Mutating a minibinder against urocanate reductase

A phenylalanine in a glycine-rich loop stands out on this surface of urocanate reductase from Lactobacillaceae, beside strands rich in leucine, isoleucine and valine. The binder is an 80-residue miniprotein. All structures and binding outcomes here are computer predictions, and none has been measured experimentally.

Target sequence: MSMKSGTYKVKAKGHGSSFMPMEVTIENDKVADITVDSAGETSGIADEVFKRLPKAIIDGQTLNVDAVSGASISSQGVIDGVAEAINEAGGDAEEWKKRDKPASSAAKDEEYDTDVVVIGAGGAGLAAATRSLQHDKKVVILEKFPQLGGNTARAGGPMNAAEPDWQKGFKALPGEKETLQELAETPTSEIDPEYVADFEKLRDQIKAYLDSGEDYLFDSVLLHEIQTYLGGKRVDLKGNEIHGKYELVTTLVNNVLDSVNWLTDLGVKFDRNDVTMPVGALWRRGHKPVEPMGFAFIHVLGDWVKQHGATVLTETRAKHLIIEGGKVTGVIAEKTDGSKVTVHAKSVILTAGGFGANTKMVQKYNTY

Starting binder: GIIEETEDGVIKGYDPEGLLDLMMEIAREKFEELAKESEWLPNPIIFFNNEDDFFIVTIVYIKEKGGELFRLTLRYKLEN

Backbone model:
Amino acid sequence: MSMKSGTYKVKAKGHGSSFMPMEVTIENDKVADITVDSAGETSGIADEVFKRLPKAIIDGQTLNVDAVSGASISSQGVIDGVAEAINEAGGDAEEWKKRDKPASSAAKDEEYDTDVVVIGAGGAGLAAATRSLQHDKKVVILEKFPQLGGNTARAGGPMNAAEPDWQKGFKALPGEKETLQELAETPTSEIDPEYVADFEKLRDQIKAYLDSGEDYLFDSVLLHEIQTYLGGKRVDLKGNEIHGKYELVTTLVNNVLDSVNWLTDLGVKFDRNDVTMPVGALWRRGHKPVEPMGFAFIHVLGDWVKQHGATVLTETRAKHLIIEGGKVTGVIAEKTDGSKVTVHAKSVILTAGGFGANTKMVQKYNTY
Amino acid sequence: GIIEETEDGVIKGYDPEGLLDLMMEIAREKFEELAKESEWLPNPIIFFNNEDDFFIVTIVYIKEKGGELFRLTLRYKLEN
Repeated sequence: MSMKSGTYKVKAKGHGSSFMPMEVTIENDKVADITVDSAGETSGIADEVFKRLPKAIIDGQTLNVDAVSGASISSQGVIDGVAEAINEAGGDAEEWKKRDKPASSAAKDEEYDTDVVVIGAGGAGLAAATRSLQHDKKVVILEKFPQLGGNTARAGGPMNAAEPDWQKGFKALPGEKETLQELAETPTSEIDPEYVADFEKLRDQIKAYLDSGEDYLFDSVLLHEIQTYLGGKRVDLKGNEIHGKYELVTTLVNNVLDSVNWLTDLGVKFDRNDVTMPVGALWRRGHKPVEPMGFAFIHVLGDWVKQHGATVLTETRAKHLIIEGGKVTGVIAEKTDGSKVTVHAKSVILTAGGFGANTKMVQKYNTY
Repeated sequence: GIIEETEDGVIKGYDPEGLLDLMMEIAREKFEELAKESEWLPNPIIFFNNEDDFFIVTIVYIKEKGGELFRLTLRYKLEN
């Protein structure tokens, strides 16, 4: 059908009850331009909608375009807005929706050679990529979503690490000395044998502090260790008491400050004027990032890996391993446009989502 | 302290395109065993490497409380 050339003002339905003004320019029976005013919309995956769908519609002269993964409501809003403009121009939007999908002229298979391929760009994936780059490995990161971060971006919270020299800059709060006294009075017979030596050292630390008359926030790696141990004691379903293994607990508490320092070296900023005690924590040893931890972690590490040479492929889903002669030699992945990505690597790191999302695997391995 | 476990084996007649899913299934089964005894974070980190003629799968599970790590190393000889 012939369409009347002009610029048509329409509204795209956004998330919830919001609407986004759109301008659709029609020239010579073609959709020539689409602009979307997204100022009122939440950023993130929806921003990719407003970049990619107009281009796909214009390049393909079709409304038969794929929604952006994770943004189907906003995708439909843009499609509906253009459909309205086509109808207002005297065209047939339903015919446009039945046209062939855009030819993927940019869709071509890609091939990469690297030392390490990391699947997933959430916090764990970005940390793995950062560590690999620090060890002078070439890294390719595959992320199935348009944005980095995954569920880690929603995580917030301080890192608990004993740092006595820093914590001495704070005053003890009411009740804290009493908590230390109660801990020091715990009979050694109540402490599991593998922790006894460390507990007795901690008791000496606490007694020295309390006898000193000092009024600073006391902490130590041993206090962190013993509190972690005591907080992890449980009774199993058979009535047996269980607790954290000594080697695991001591590894955690002896290395967590190094993790805080590692993040600081990468550019994460912690508020040194505030020590926190997150919900569920047993002591004030929380290192609070200036930005929420998940957001700070993703921004800092995401930028760092790109600046240090990582290849980051978003909207690229890992499909399977490449096995040659009984050895892993890479990963086959697929972009959202269907093109194949081959990543050659001898090391693959998978930071996949939770097992609960794989209902078919659970049913396949029925419990008897 | 990391709790470590190593299991050796031979996989004959494997499906190369299904191997990732198979390893994820094995990781899930081990996670379910661990979850019966304590609270573990649901998202392990899985490493795929080679060592000599072995396909190496290292699965690291992390406890929610206490931060305990469990590292399972699966050493497979893959044969078709």

At the start, the binder's third strand pairs with the target backbone at V348 and L350, while its first helix rests against target H320 and L321. Each round mutates the best design so far.

Round 1. Predicted binding by the F31K+F55S variant trails that of the starting design by far, and no reliable pose emerges. Before mutation, binder F55, on the fourth strand, covers target L321 and V328, which a small, polar serine could hardly do. F31 has no steady target contact, but lysine there might destabilize the first helix's packing. Either mutation could be responsible.

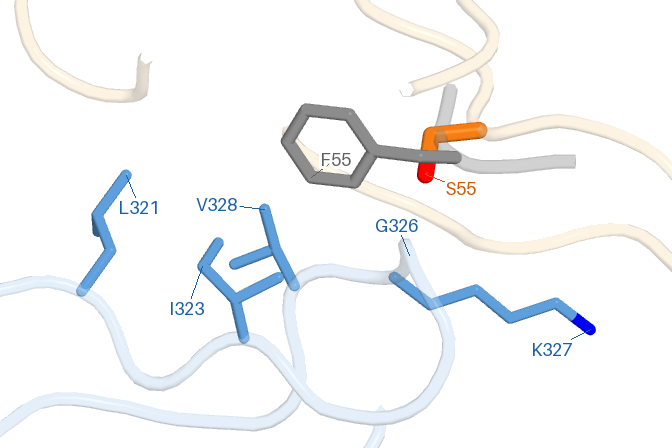
F55S near target L321, I323 and V328, with the old side chain gray, the new one orange and target residues blue. Dashes in these pictures mark polar contacts in a single prediction; some don't hold up in repeat predictions, and the text doesn't count them.

Round 2. With E17Y+L20N, the binder is predicted to hold the target much less firmly, and its placement becomes uncertain. Both original helix residues touch target H320, and L20 also reaches L321. Asparagine brings a polar amide to that greasy contact and suits helices poorly, a plausible cause, though the mutations are not separated.

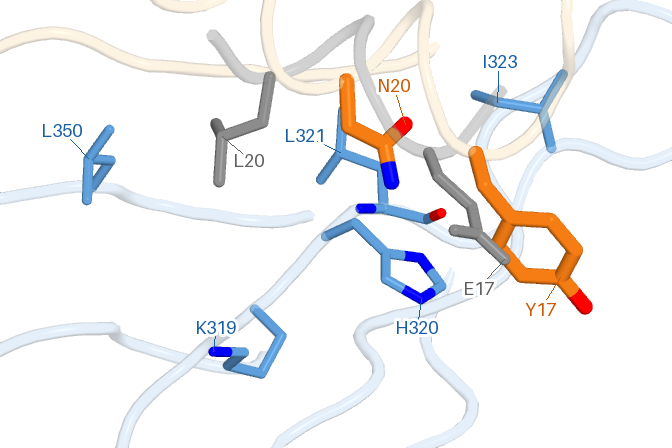
L20N and E17Y near target H320 and L321, with the variant laid onto the earlier pose.

Round 3. With E29D+F48L, computed binding comes out far weaker, with no dependable pose. Binder F48 lies in the pairing strand, its ring against target L321, V348 and L350. Leucine is hydrophobic too, but may fill that space less well. E29 makes no steady contact, although aspartate could weaken its helix.

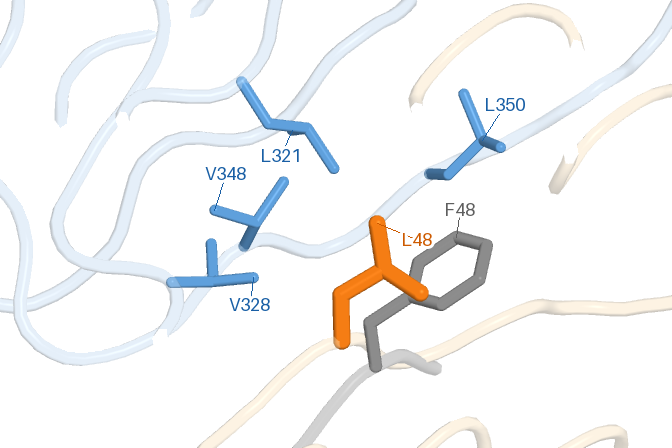
F48L among target L321, V328, V348 and L350.

Round 4. Predicted binding by the G1W+M24F variant falls short of the best design so far, and the pose shifts. The binder's terminal glycine makes a backbone hydrogen bond to target T251, which tryptophan only grazes. In the first helix, M24 leans on target L350, whereas F24 meets F355. The new aromatic contact apparently does not offset the losses.

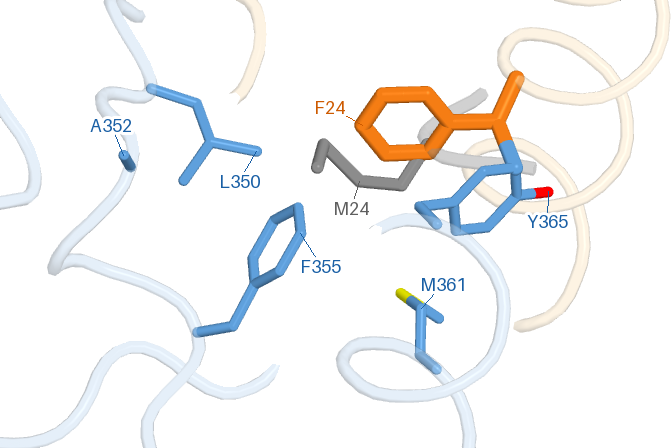
M24F near target L350, A352 and F355.

Round 5. With D52N+L78M, the modelled binder holds the target far less firmly and has no convincing position. Binder D52, in a loop, bonds to target K327 through its backbone, which asparagine could also do, though without a negative charge near the lysine. L78, on the last strand, touches target I323 and G326, and methionine remains hydrophobic. These contacts do not explain so large a drop.

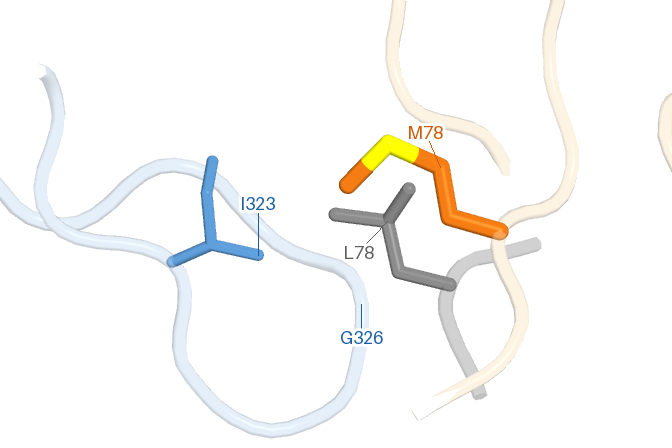
L78M beside target I323 and G326.

Round 6. With E17T+E29V, predicted binding comes out much weaker, and the complex is unresolved. Of the original pair, only binder E17 has a steady partner, target H320. Threonine may be too short to reach it. Both new side chains also branch close to the backbone, which could unsettle the first helix.

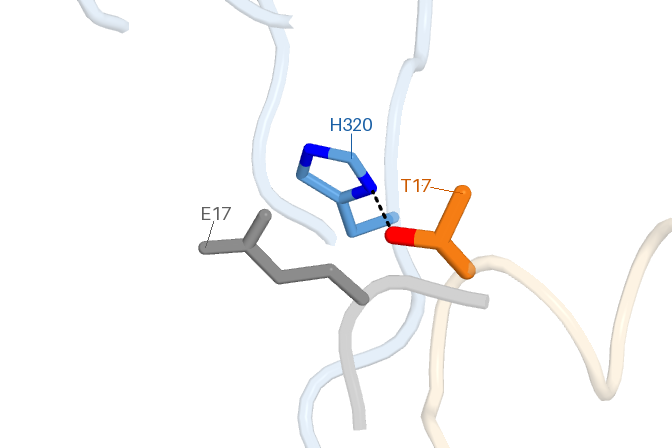
E17T beside target H320.

Round 7. Expected binding by the E25W+L78K variant lags far behind the best design so far, again without a trustworthy pose. Lysine puts a charge where binder L78 meets target I323 and G326, possibly a poor match, although uncharged methionine also accompanied a large drop. Helix residue E25 has no steady contact to explain any effect of tryptophan.

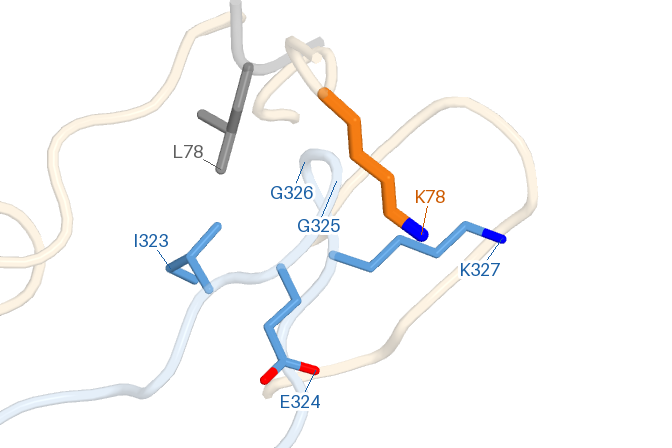
L78K near target I323, G326 and K327, with the variant laid onto the earlier pose.

Round 8. With L20M+P42E, the binder is predicted to hold the target more firmly, and both mutations are carried forward. Binder L20 touches target H320 and L321, while M20 touches L321 and L350. The longer, flexible side chain may settle better between these leucines. In a binder loop, E42 brushes target F355, where proline had no steady contact. Neither mutation can take sole credit.

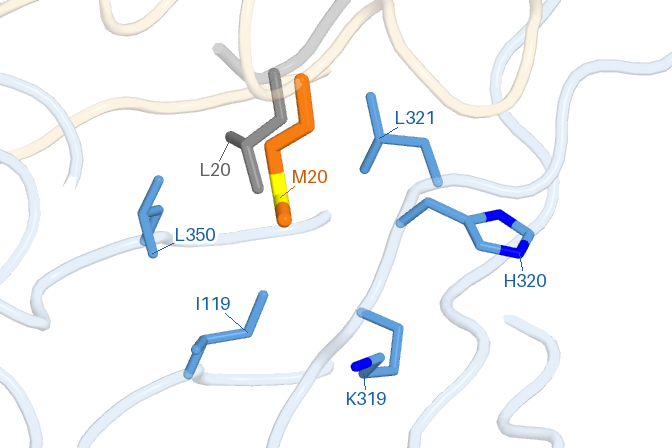
L20M near target H320, L321 and L350.

Round 9. With N43S+F55L, computed binding comes out far weaker than for the round 8 design, and no clear pose remains. Binder loop residue N43 only skims target G353 and F355, while F55 covers L321 and V328. Both leucine and serine at 55 have now accompanied large losses, suggesting a need for the broad ring, though neither was tried alone.

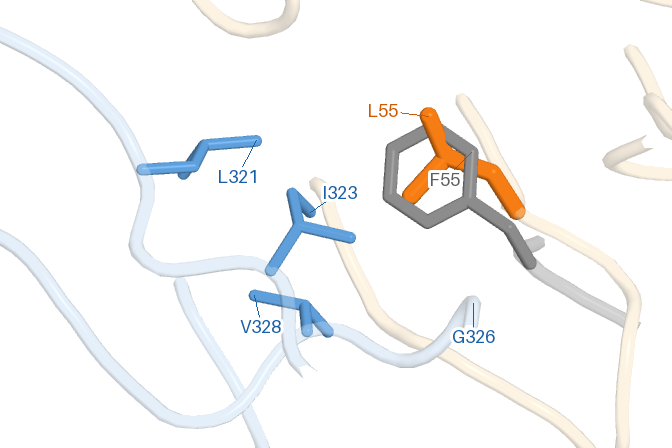
F55L near target L321 and V328, with the variant laid onto the earlier pose.

Round 10. Predicted binding by the F47Y+K63Y variant surpasses that of the best design so far, and both mutations are kept. Binder Y47, in the pairing strand, rests on target I349 as phenylalanine did. K63, on the fourth strand, sits near target R234, so neutral tyrosine may relieve repulsion without making a steady contact itself. The pose also shifts: binder M20 adds target I119 and H320, L19 moves from I323 to L321, Y14 leaves I323, and F55 leaves L321. The gain may have several sources.

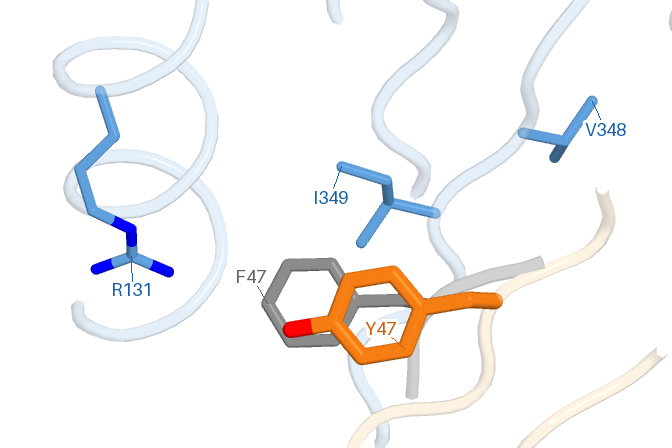
F47Y near target R131, V348 and I349.

Round 11. With E17Y+I45L, the modelled binder holds the target about as firmly as the round 10 design, which stays in place. Binder Y17 touches target H320 as glutamate does. In the pairing strand, L45 settles on target T351, replacing isoleucine's glancing contacts. Changes elsewhere may cancel: binder P44 gains target A352, for example, while N43 loses F355. Tyrosine's tolerance here points toward L20N in round 2, although the backgrounds differ.

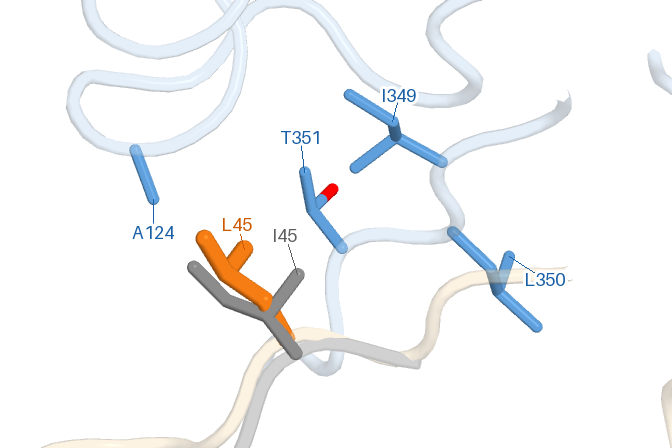
I45L near target A124, I349, L350 and T351.

Round 12. With N50V+G67R, predicted binding comes out much weaker, and the binder cannot be placed reliably. At the end of the pairing strand, binder N50 hydrogen-bonds to the backbone of target V328, which valine's side chain cannot do. Binder G67 pairs its backbone with target K245. Arginine could strain that loop and bring like charges together.

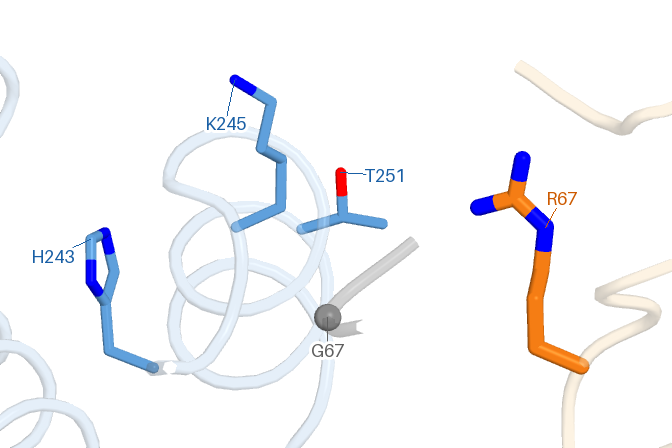
G67R near target H243, K245 and T251, with the variant laid onto the earlier pose.

Round 13. Computed binding by the F48Y+L69F variant trails that of the best design so far, and the pose shifts. Binder Y48 keeps phenylalanine's contacts, but its hydroxyl may be unwelcome among target L321, V348 and L350. On the last strand, F69 barely reaches target L248, which leucine rests against, and binder E68 loses target K245. Either mutation may contribute.

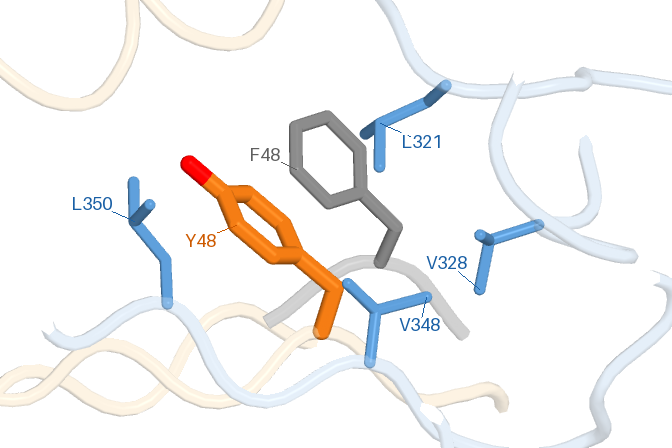
F48Y among target L321, V328, V348 and L350.

The best design overall comes from round 10 and carries L20M+P42E+F47Y+K63Y. It is predicted to bind far better than the start, with a confidently modelled interface.

Final binder: GIIEETEDGVIKGYDPEGLMDLMMEIAREKFEELAKESEWLENPIIYFNNEDDFFIVTIVYIYEKGGELFRLTLRYKLEN

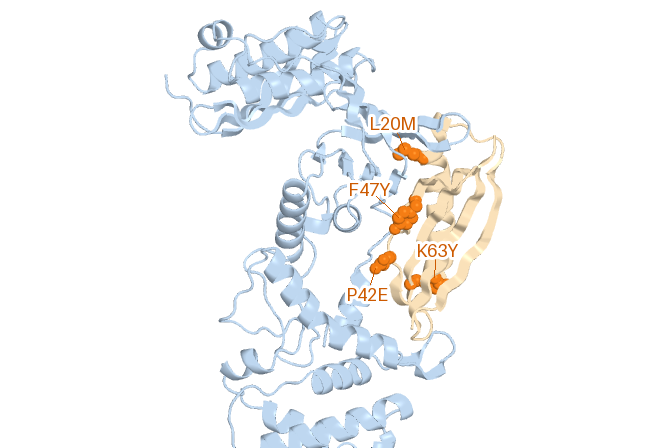
The final complex, with the target pale blue, the binder pale orange and side chains that differ from the start as orange spheres.

The predictions favor a binder whose I46 and F48 pair with the target backbone at L350 and V348, supported by hydrogen bonds from N49 to target S347 and from N50 to V328. The target's hydrophobic strands appear to suit phenylalanine at binder positions 48 and 55, an aromatic ring at 47, and flexible methionine at 20. Binder M24, A27, R28, F31, N43 and P44 gather around target F355. At the edges, binder G67 and L69 meet target K245 and L248, and acidic E64 forms salt bridges with R234 and K364, where an uncharged neighbor at 63 seems preferable.

The predictions argue against smaller or more polar side chains at 20, 48 and 55, poor helix formers in the first helix, losing the amide at 50, and added bulk at 67 or 69. Because every mutation was tried with a partner, these preferences remain inferences.